A binder for this site must cope with mixed chemistry: nonpolar side chains lie among flexible, charged ones, on a surface assembled from strands, a loop and a helix. Covering such a surface displaces water, and any polar group buried along the way needs a new partner. The target is a DUF951 domain-containing protein from Clostridia, and the binder is a 74-residue minibinder. All structures and binding outcomes described here are computed, and none is measured.

Target sequence: MSRIVRFSAGDILELKKTHPCGTSRFSVLRTGSTVRIICLGCGRDMTLEREKLERAIKKVTPVSHGEDENEPSGDKKDRKDGEI

Starting binder sequence: SNNPNLNEIYYYLWYMPYMSPEEAIRLIRQAAAEEFSEEAGEWAAQMAQRVAEEGGEEAEELFMREFERRFRPR

Predicted structure:
Amino acid sequence: MSRIVRFSAGDILELKKTHPCGTSRFSVLRTGSTVRIICLGCGRDMTLEREKLERAIKKVTPVSHGEDENEPSGDKKDRKDGEI
Amino acid sequence: SNNPNLNEIYYYLWYMPYMSPEEAIRLIRQAAAEEFSEEAGEWAAQMAQRVAEEGGEEAEELFMREFERRFRPR
Repeated sequence: MSRIVRFSAGDILELKKTHPCGTSRFSVLRTGSTVRIICLGCGRDMTLEREKLERAIKKVTPVSHGEDENEPSGDKKDRKDGEI
Repeated sequence: SNNPNLNEIYYYLWYMPYMSPEEAIRLIRQAAAEEFSEEAGEWAAQMAQRVAEEGGEEAEELFMREFERRFRPR
């Protein structure tokens, strides 16, 4: 029985088992019923069955959004004005 | 990543718990046959079946060590 593990594209997964290249960290490229990940040590990607991958995850590091930050309130269209 | 011992065979062996064992064994056979020889392909497939049955890092490590000893000169 797999546990429910939440992760999204861009997140970093640390797996319980060390990859042959010497790292345990993978970046998520795509999610769905299958999950495509890429090894951060050697760059090899692969597509895995989600439930099997979920059982192998030790830690999920959410990616910070970085550049795309939506400001929720208000819109800042136009400037200016402020004249009488 | 610059592990000179890493190649398609070792990656598919590592991925085997995350995919269909039958598909992983087929990919391992094809990679070994293409990279080395048909004999290597048959040997790799037999050992991969044992890894799928036993599981765990010890079985994978034995596969890697014996394959390199038998088919990689240096």

Each design is made from the best one so far, called the baseline, and is compared with it. The first baseline is the starting binder, which cannot be placed on the target with confidence.

The first design carries N3R/M19Y, two mutations in binder loops whose original residues have no assignable contacts. With this pair, the modelled complex seems more loosely bound. Its placement is also uncertain, so no contact explains the result, and the starting binder is retained.

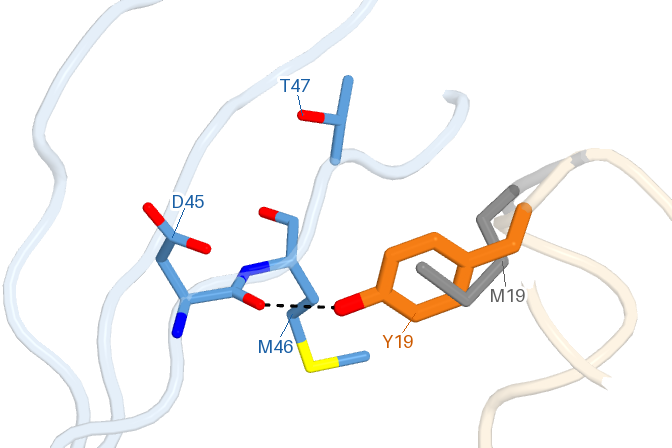
Binder M19Y near target D45, M46 and T47, with the old binder laid onto the new pose (old side chain gray, new one orange, target residues blue). Throughout, dashed lines are the polar contacts of just the one model drawn; the text goes by what most predictions agree on, which may be fewer bonds.

Y11H/M19I changes a tyrosine in the binder's first helix and the methionine in the following loop, again with no prior contacts to go on. The pair is predicted to benefit binding and becomes the baseline. The binder now has a defined pose: its H11 hydrogen-bonds to target H19 and rests against target R44 and M46, while its I19 grazes target T47, E49 and K52. A compact, polar ring may suit this partly polar spot, although either mutation could be responsible.

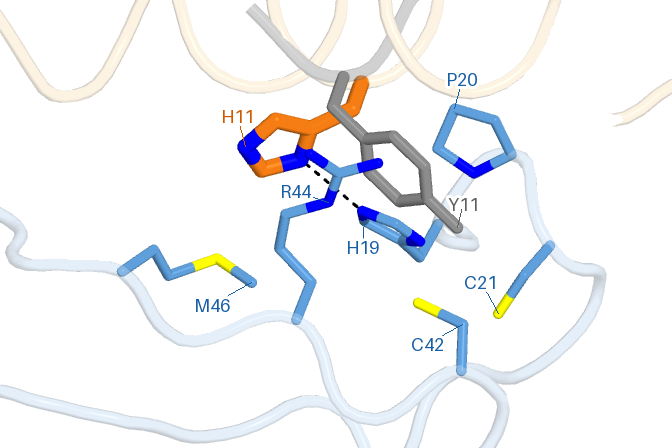
Binder Y11H with target H19, P20, C21, C42, R44 and M46.

H11I/P17W replaces that histidine, the partner of target H19, and a proline that only brushes target K52. The computed consequence for complex formation is a loss, and the pair is dropped. No reliable pose remains. Isoleucine cannot make the histidine's hydrogen bond, but the bulk of the added tryptophan may also contribute.

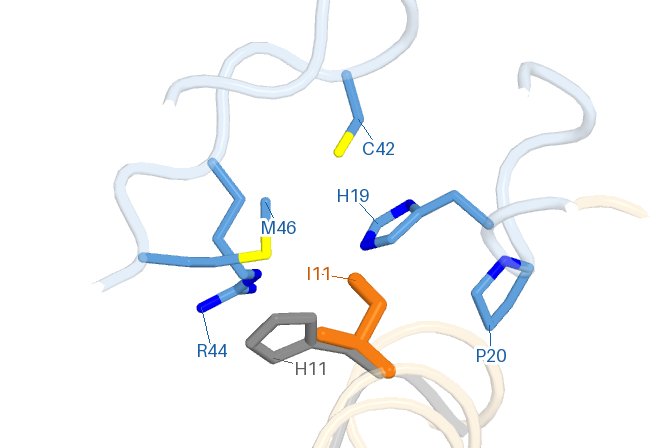
Binder H11I with target H19, P20, C42, R44 and M46.

Y10V/H11Y shrinks a residue lying against target P20 and returns the histidine beside target H19, R44 and M46 to tyrosine. Against the baseline, predicted binding is a tie, and the baseline stands. Binder V10 still meets target P20, and binder Y11 contacts target H19, P20, C42 and R44, though binder W14 loses a hydrogen bond to the backbone of target K17. New packing may offset the lost hydrogen bonding. Tyrosine is tolerated at position 11 here, which suggests that M19I had a part in the earlier gain.

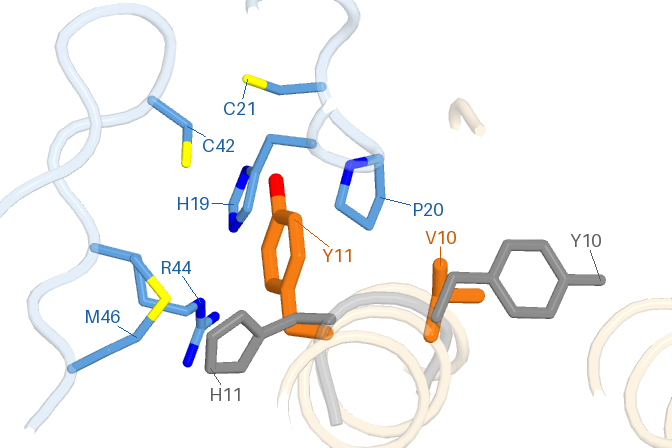
Binder Y10V/H11Y with target H19, P20, C21, C42, R44 and M46.

W14A/Y18N removes two aromatic side chains from the first helix. Binder W14 sits among target L15, K17, H19, P20, F26 and M46 and hydrogen-bonds to the target backbone at K17 and T18. Binder Y18 lies against target L48, K52, L53 and A56, with a main-chain hydrogen bond to target E49. The design is predicted to bind far worse than the baseline and is discarded. It has no dependable placement, probably because the smaller residues cannot cover these largely nonpolar patches.

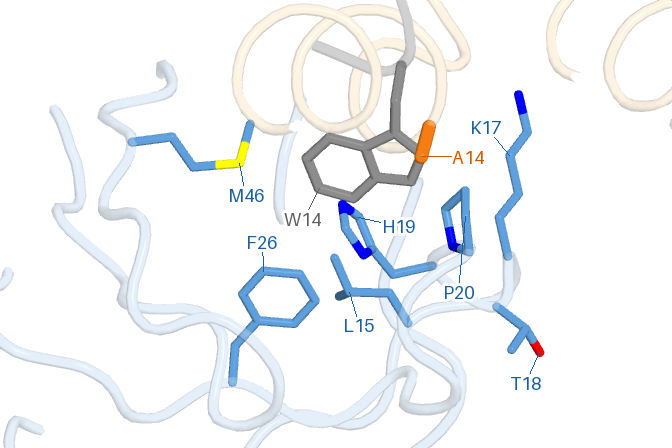
Binder W14A with target L15, K17, T18, H19, P20, F26 and M46.

N2S/Y18T alters a loop residue with no persistent target contact and the tyrosine covering target L48, K52, L53 and A56. With these mutations, the modelled complex seems much more loosely bound, and neither is kept. The pose is unresolved. Y18T is the likelier cause, since a short, branched threonine cannot span the surface that a ring does.

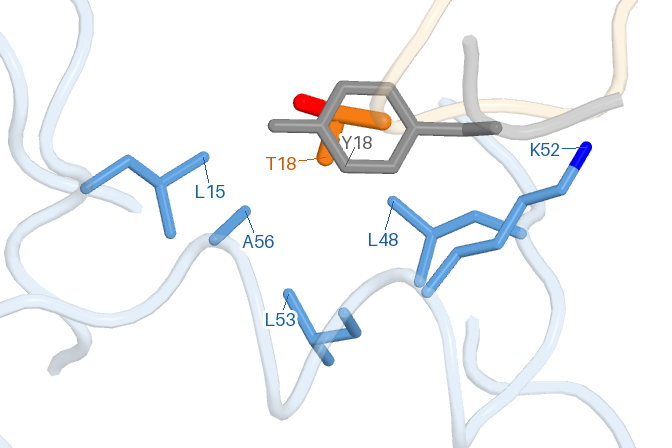
Binder Y18T with target L15, L48, K52, L53 and A56.

P17I/I19V changes two residues in light contact, the proline with target K52 and the isoleucine with target T47, E49 and K52. The pair is expected to be neutral for binding and is not adopted. Binder I17 skims target K17 and K52, and the backbone of binder V19 hydrogen-bonds to target K52. Meanwhile binder Y15 loses its packing against target M46, as does binder Y18 against target K52, so small gains and losses may cancel.

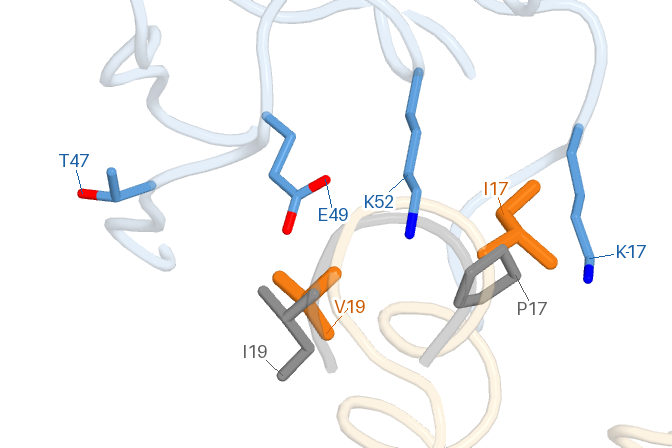
Binder P17I/I19V with target K17, T47, E49 and K52.

Y10D/Y15S replaces the tyrosine on target P20 and another that contacts target M46, T47 and L48 and hydrogen-bonds to the T47 backbone. The predicted effect on complex formation is a large loss, leaving the baseline unchanged. The binder can no longer be placed reliably. Small polar residues plausibly give up too much nonpolar contact, although the share of each is unknown.

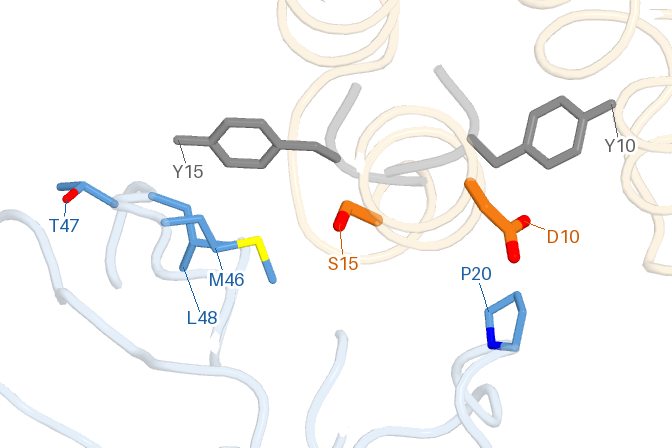
Binder Y10D/Y15S with target P20, M46, T47 and L48.

Y15H/P17Q changes the same tyrosine along target M46 to L48, together with the proline near target K52. In predicted binding, design and baseline are level, and the baseline stays. Binder H15 keeps the hydrogen bond to the target T47 backbone without the tyrosine's packing, and binder Q17 lightly touches target K17 and K52. A new backbone hydrogen bond from binder S20 to target E49 may help compensate.

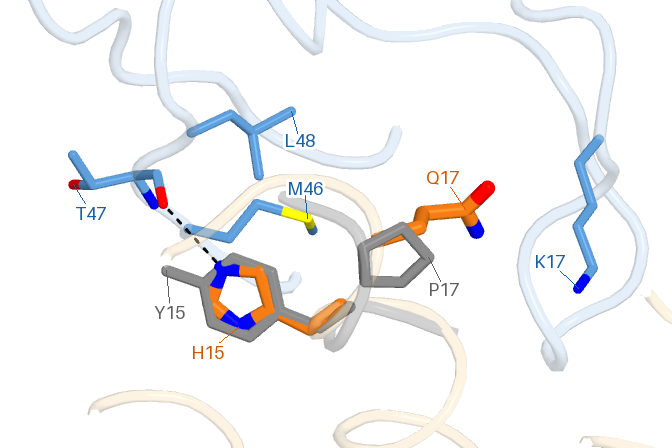
Binder Y15H/P17Q with target K17, M46, T47 and L48.

W14Q/Y15I exchanges the tryptophan lodged between the target's K17 to P20 loop and its strands, along with the tyrosine bonded to target T47. Relative to the baseline, computed binding is far worse, and the pair is set aside. No clear pose emerges. Glutamine can form hydrogen bonds but lacks the indole's broad face, while the isoleucine side chain can form none, and both deficits may matter.

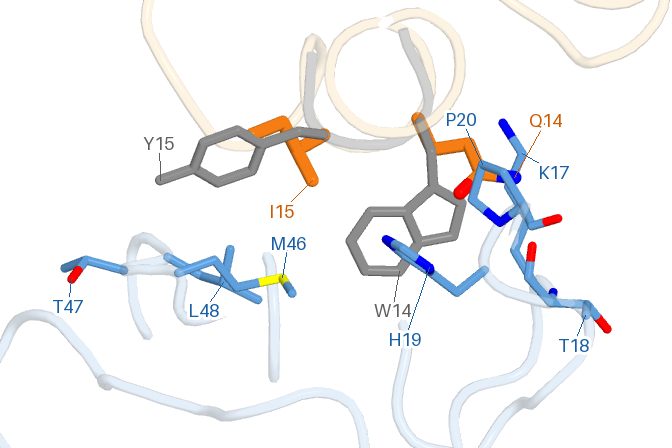
Binder W14Q/Y15I, laid onto the earlier design's pose, with target K17, T18, H19, P20, M46, T47 and L48.

Y18N/E60D replaces the ring over target L48, K52, L53 and A56 and shortens a glutamate in the binder's fourth helix that forms a salt bridge with target K17. The modelled complex seems far more loosely bound, so the baseline is retained. Its geometry is uncertain. Loss of the ring fits the earlier results at binder position 18, though aspartate's shorter reach could add to the cost.

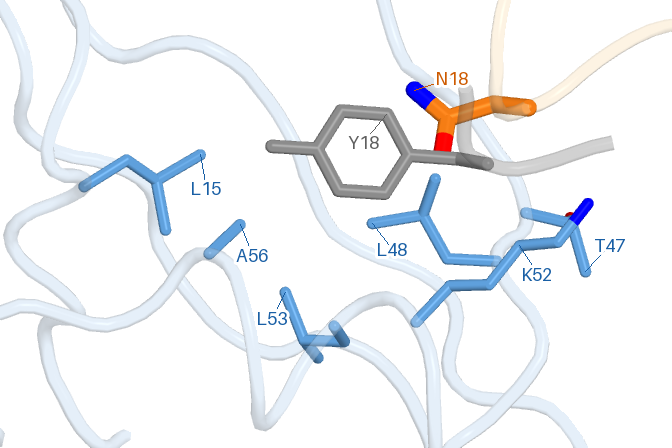
Binder Y18N with target L15, T47, L48, K52, L53 and A56.

H11G/Y18G removes the side chain bonded to target H19 and the one covering the target patch around L48 and L53. The pair is predicted to be strongly detrimental to binding and is not carried forward. No contacts can be assigned. Glycine offers no side chain for packing and tends to destabilize helices, either of which could account for this.

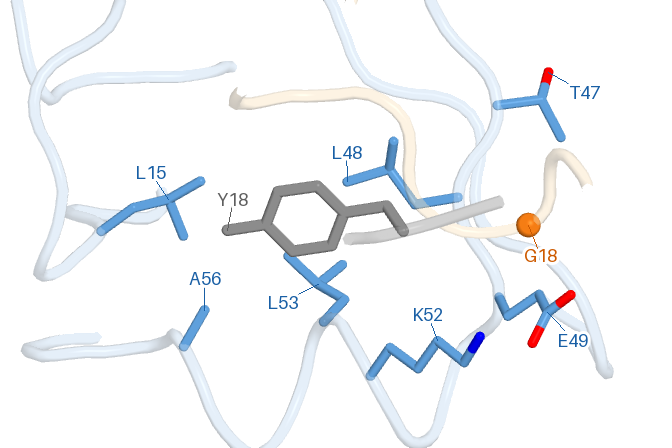
Binder Y18G, laid onto the earlier design's pose, with target L15, T47, L48, E49, K52, L53 and A56.

H11Y/W14Y substitutes tyrosine for the histidine against target R44 and M46 and for the tryptophan bonded to the target loop. The computed result for complex formation is a large loss, and the baseline holds. The design has no well-defined pose. Because H11Y is tolerated alongside Y10V, W14Y is the more probable cause, suggesting that the indole's size and hydrogen-bond geometry matter beyond aromaticity.

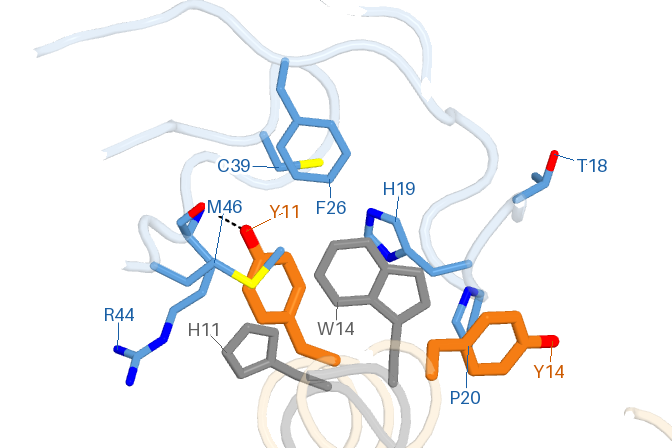
Binder H11Y/W14Y with target T18, H19, P20, F26, C39, R44 and M46.

H11Y/Y18W combines the same change beside target H19 with enlargement of the ring on target L48, K52, L53 and A56. The predicted advantage goes to the baseline by a wide margin, and the design, which lacks a trustworthy placement, is dropped. Tryptophan may be too large or differently shaped for this patch, although its effect is not isolated.

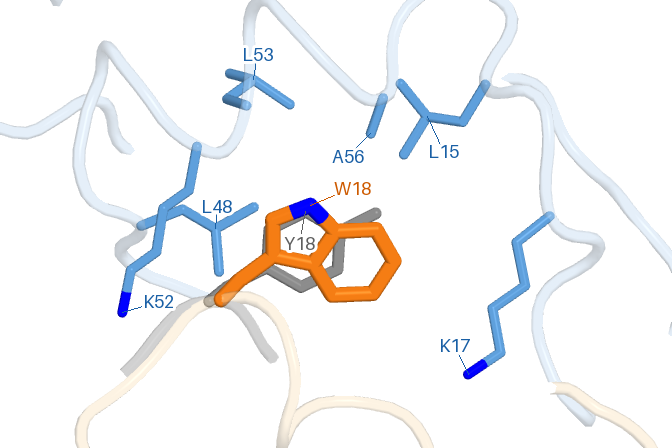
Binder Y18W with target L15, K17, L48, K52, L53 and A56.

Y15M/P17E replaces the tyrosine along target M46, T47 and L48 and the proline at the edge of target K52. The design is predicted to bind better and becomes the baseline. Binder M15 lies against target M46, and binder E17 forms a salt bridge with target K17. The hydrogen bond to target T47 disappears, as do the bond from binder W14 to the target K17 backbone and the packing of binder Y18 against target K52. Charge pairing is a plausible source of the gain, since the designs with uncharged I17 or Q17 only tie, but methionine may contribute too.

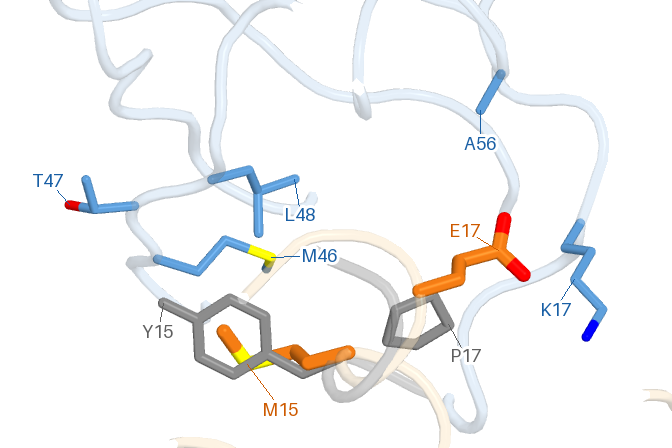
Binder Y15M/P17E with target K17, M46, T47, L48 and A56.

N7M/S20D changes a first-helix asparagine with no lasting target contact and a loop serine that brushes target E49 and K52. With this pair, the modelled complex seems more tightly bound, and both mutations are carried forward. Binder M7 reaches target P20 and C21, while binder D20 remains as peripheral as the serine. Added nonpolar contact is the more visible explanation, though attraction between the aspartate and target K52 cannot be excluded.

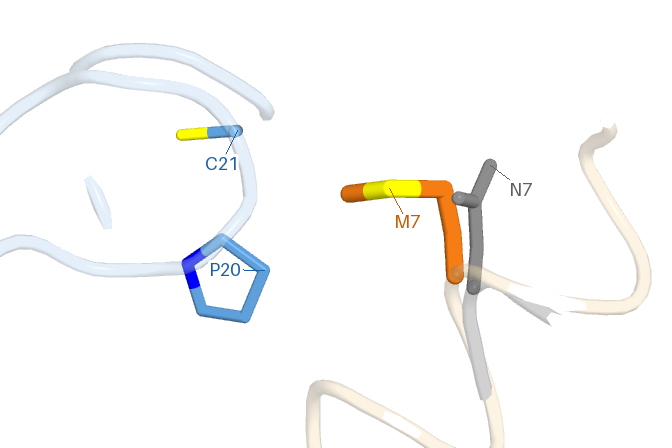
Binder N7M with target P20 and C21.

Y18F/E35Q removes the hydroxyl from the ring now resting on target L48, L53 and A56 and neutralizes a second-helix residue with no regular target contact. The pair is expected to benefit binding and joins the baseline. Binder F18 retains those contacts and the main-chain bond to target E49, and adds target K17 and K52, while binder Q35 stays out of steady contact. Binder H11 also gains a hydrogen bond to target R44, and binder W14 gains packing against target T18. A ring with no hydroxyl to desolvate may settle more readily onto this patch.

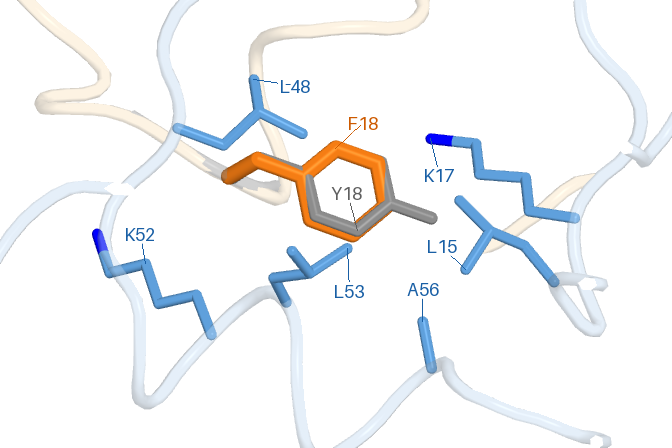
Binder Y18F with target L15, K17, L48, K52, L53 and A56.

W14K/I19W replaces the tryptophan enclosed by target L15, K17 to P20, F26, M46 and L48, and an isoleucine that contacts target L48 and bonds through its backbone to target K52. The predicted consequence is a large loss of binding, and the baseline is kept. No pose can be trusted. A charge in the tryptophan's largely nonpolar pocket is probably costly, and extra bulk at binder position 19 may compound it.

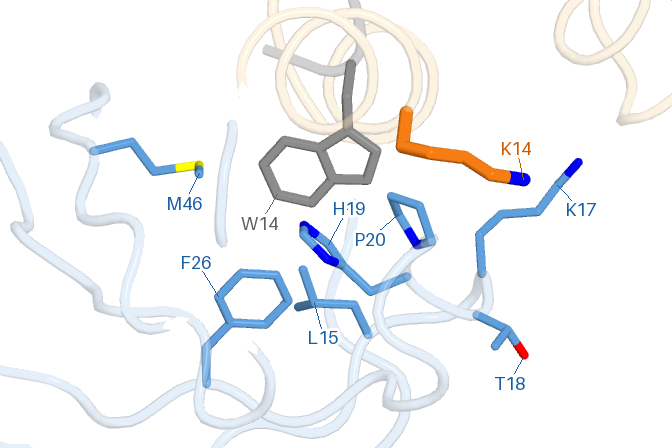
Binder W14K with target L15, K17, T18, H19, P20, F26 and M46.

The best design overall carries N7M/Y11H/Y15M/P17E/Y18F/M19I/S20D/E35Q. It is predicted to bind far better than the starting binder, with a confidently modelled interface.

Final binder sequence: SNNPNLMEIYHYLWMMEFIDPEEAIRLIRQAAAEQFSEEAGEWAAQMAQRVAEEGGEEAEELFMREFERRFRPR

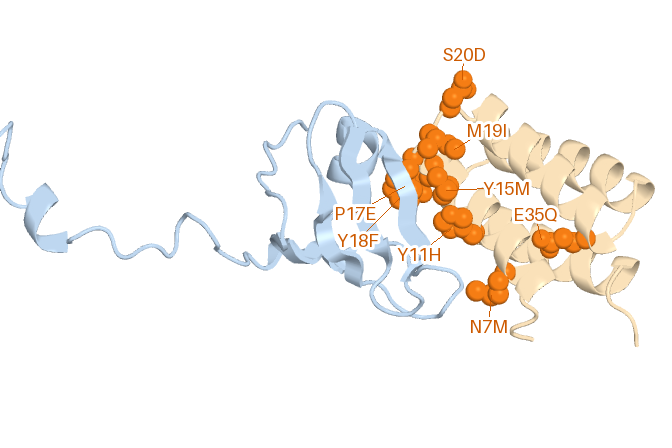
The whole final complex, with the target pale blue, the binder pale orange and side chains that differ from the start as orange spheres.

The predictions favor a binder that presents one helix to this site, anchored by tryptophan at position 14 and phenylalanine at 18. The tryptophan fills the space between the target's loop and strands while hydrogen-bonding to the loop, and the phenylalanine covers target L48, L53 and A56. Around them, the favored side chains supply nonpolar contact: binder M7 and Y10 at target P20, M15 at target M46 and L48, and I19 at target L48.

At the margins, the predictions favor partners for the target's polar and basic residues. Binder E17 and E60 pair with target K17. Target R44 takes a salt bridge from binder E8 and hydrogen bonds from binder Y12 and H11, the last of which also bonds to target H19. Binder positions 10, 11, 15, 17 and 19 allow some substitution. Although every mutation is tested as part of a pair, the predictions argue against replacing binder W14, putting a small residue or tryptophan at 18, or making 10 and 15 both small and polar.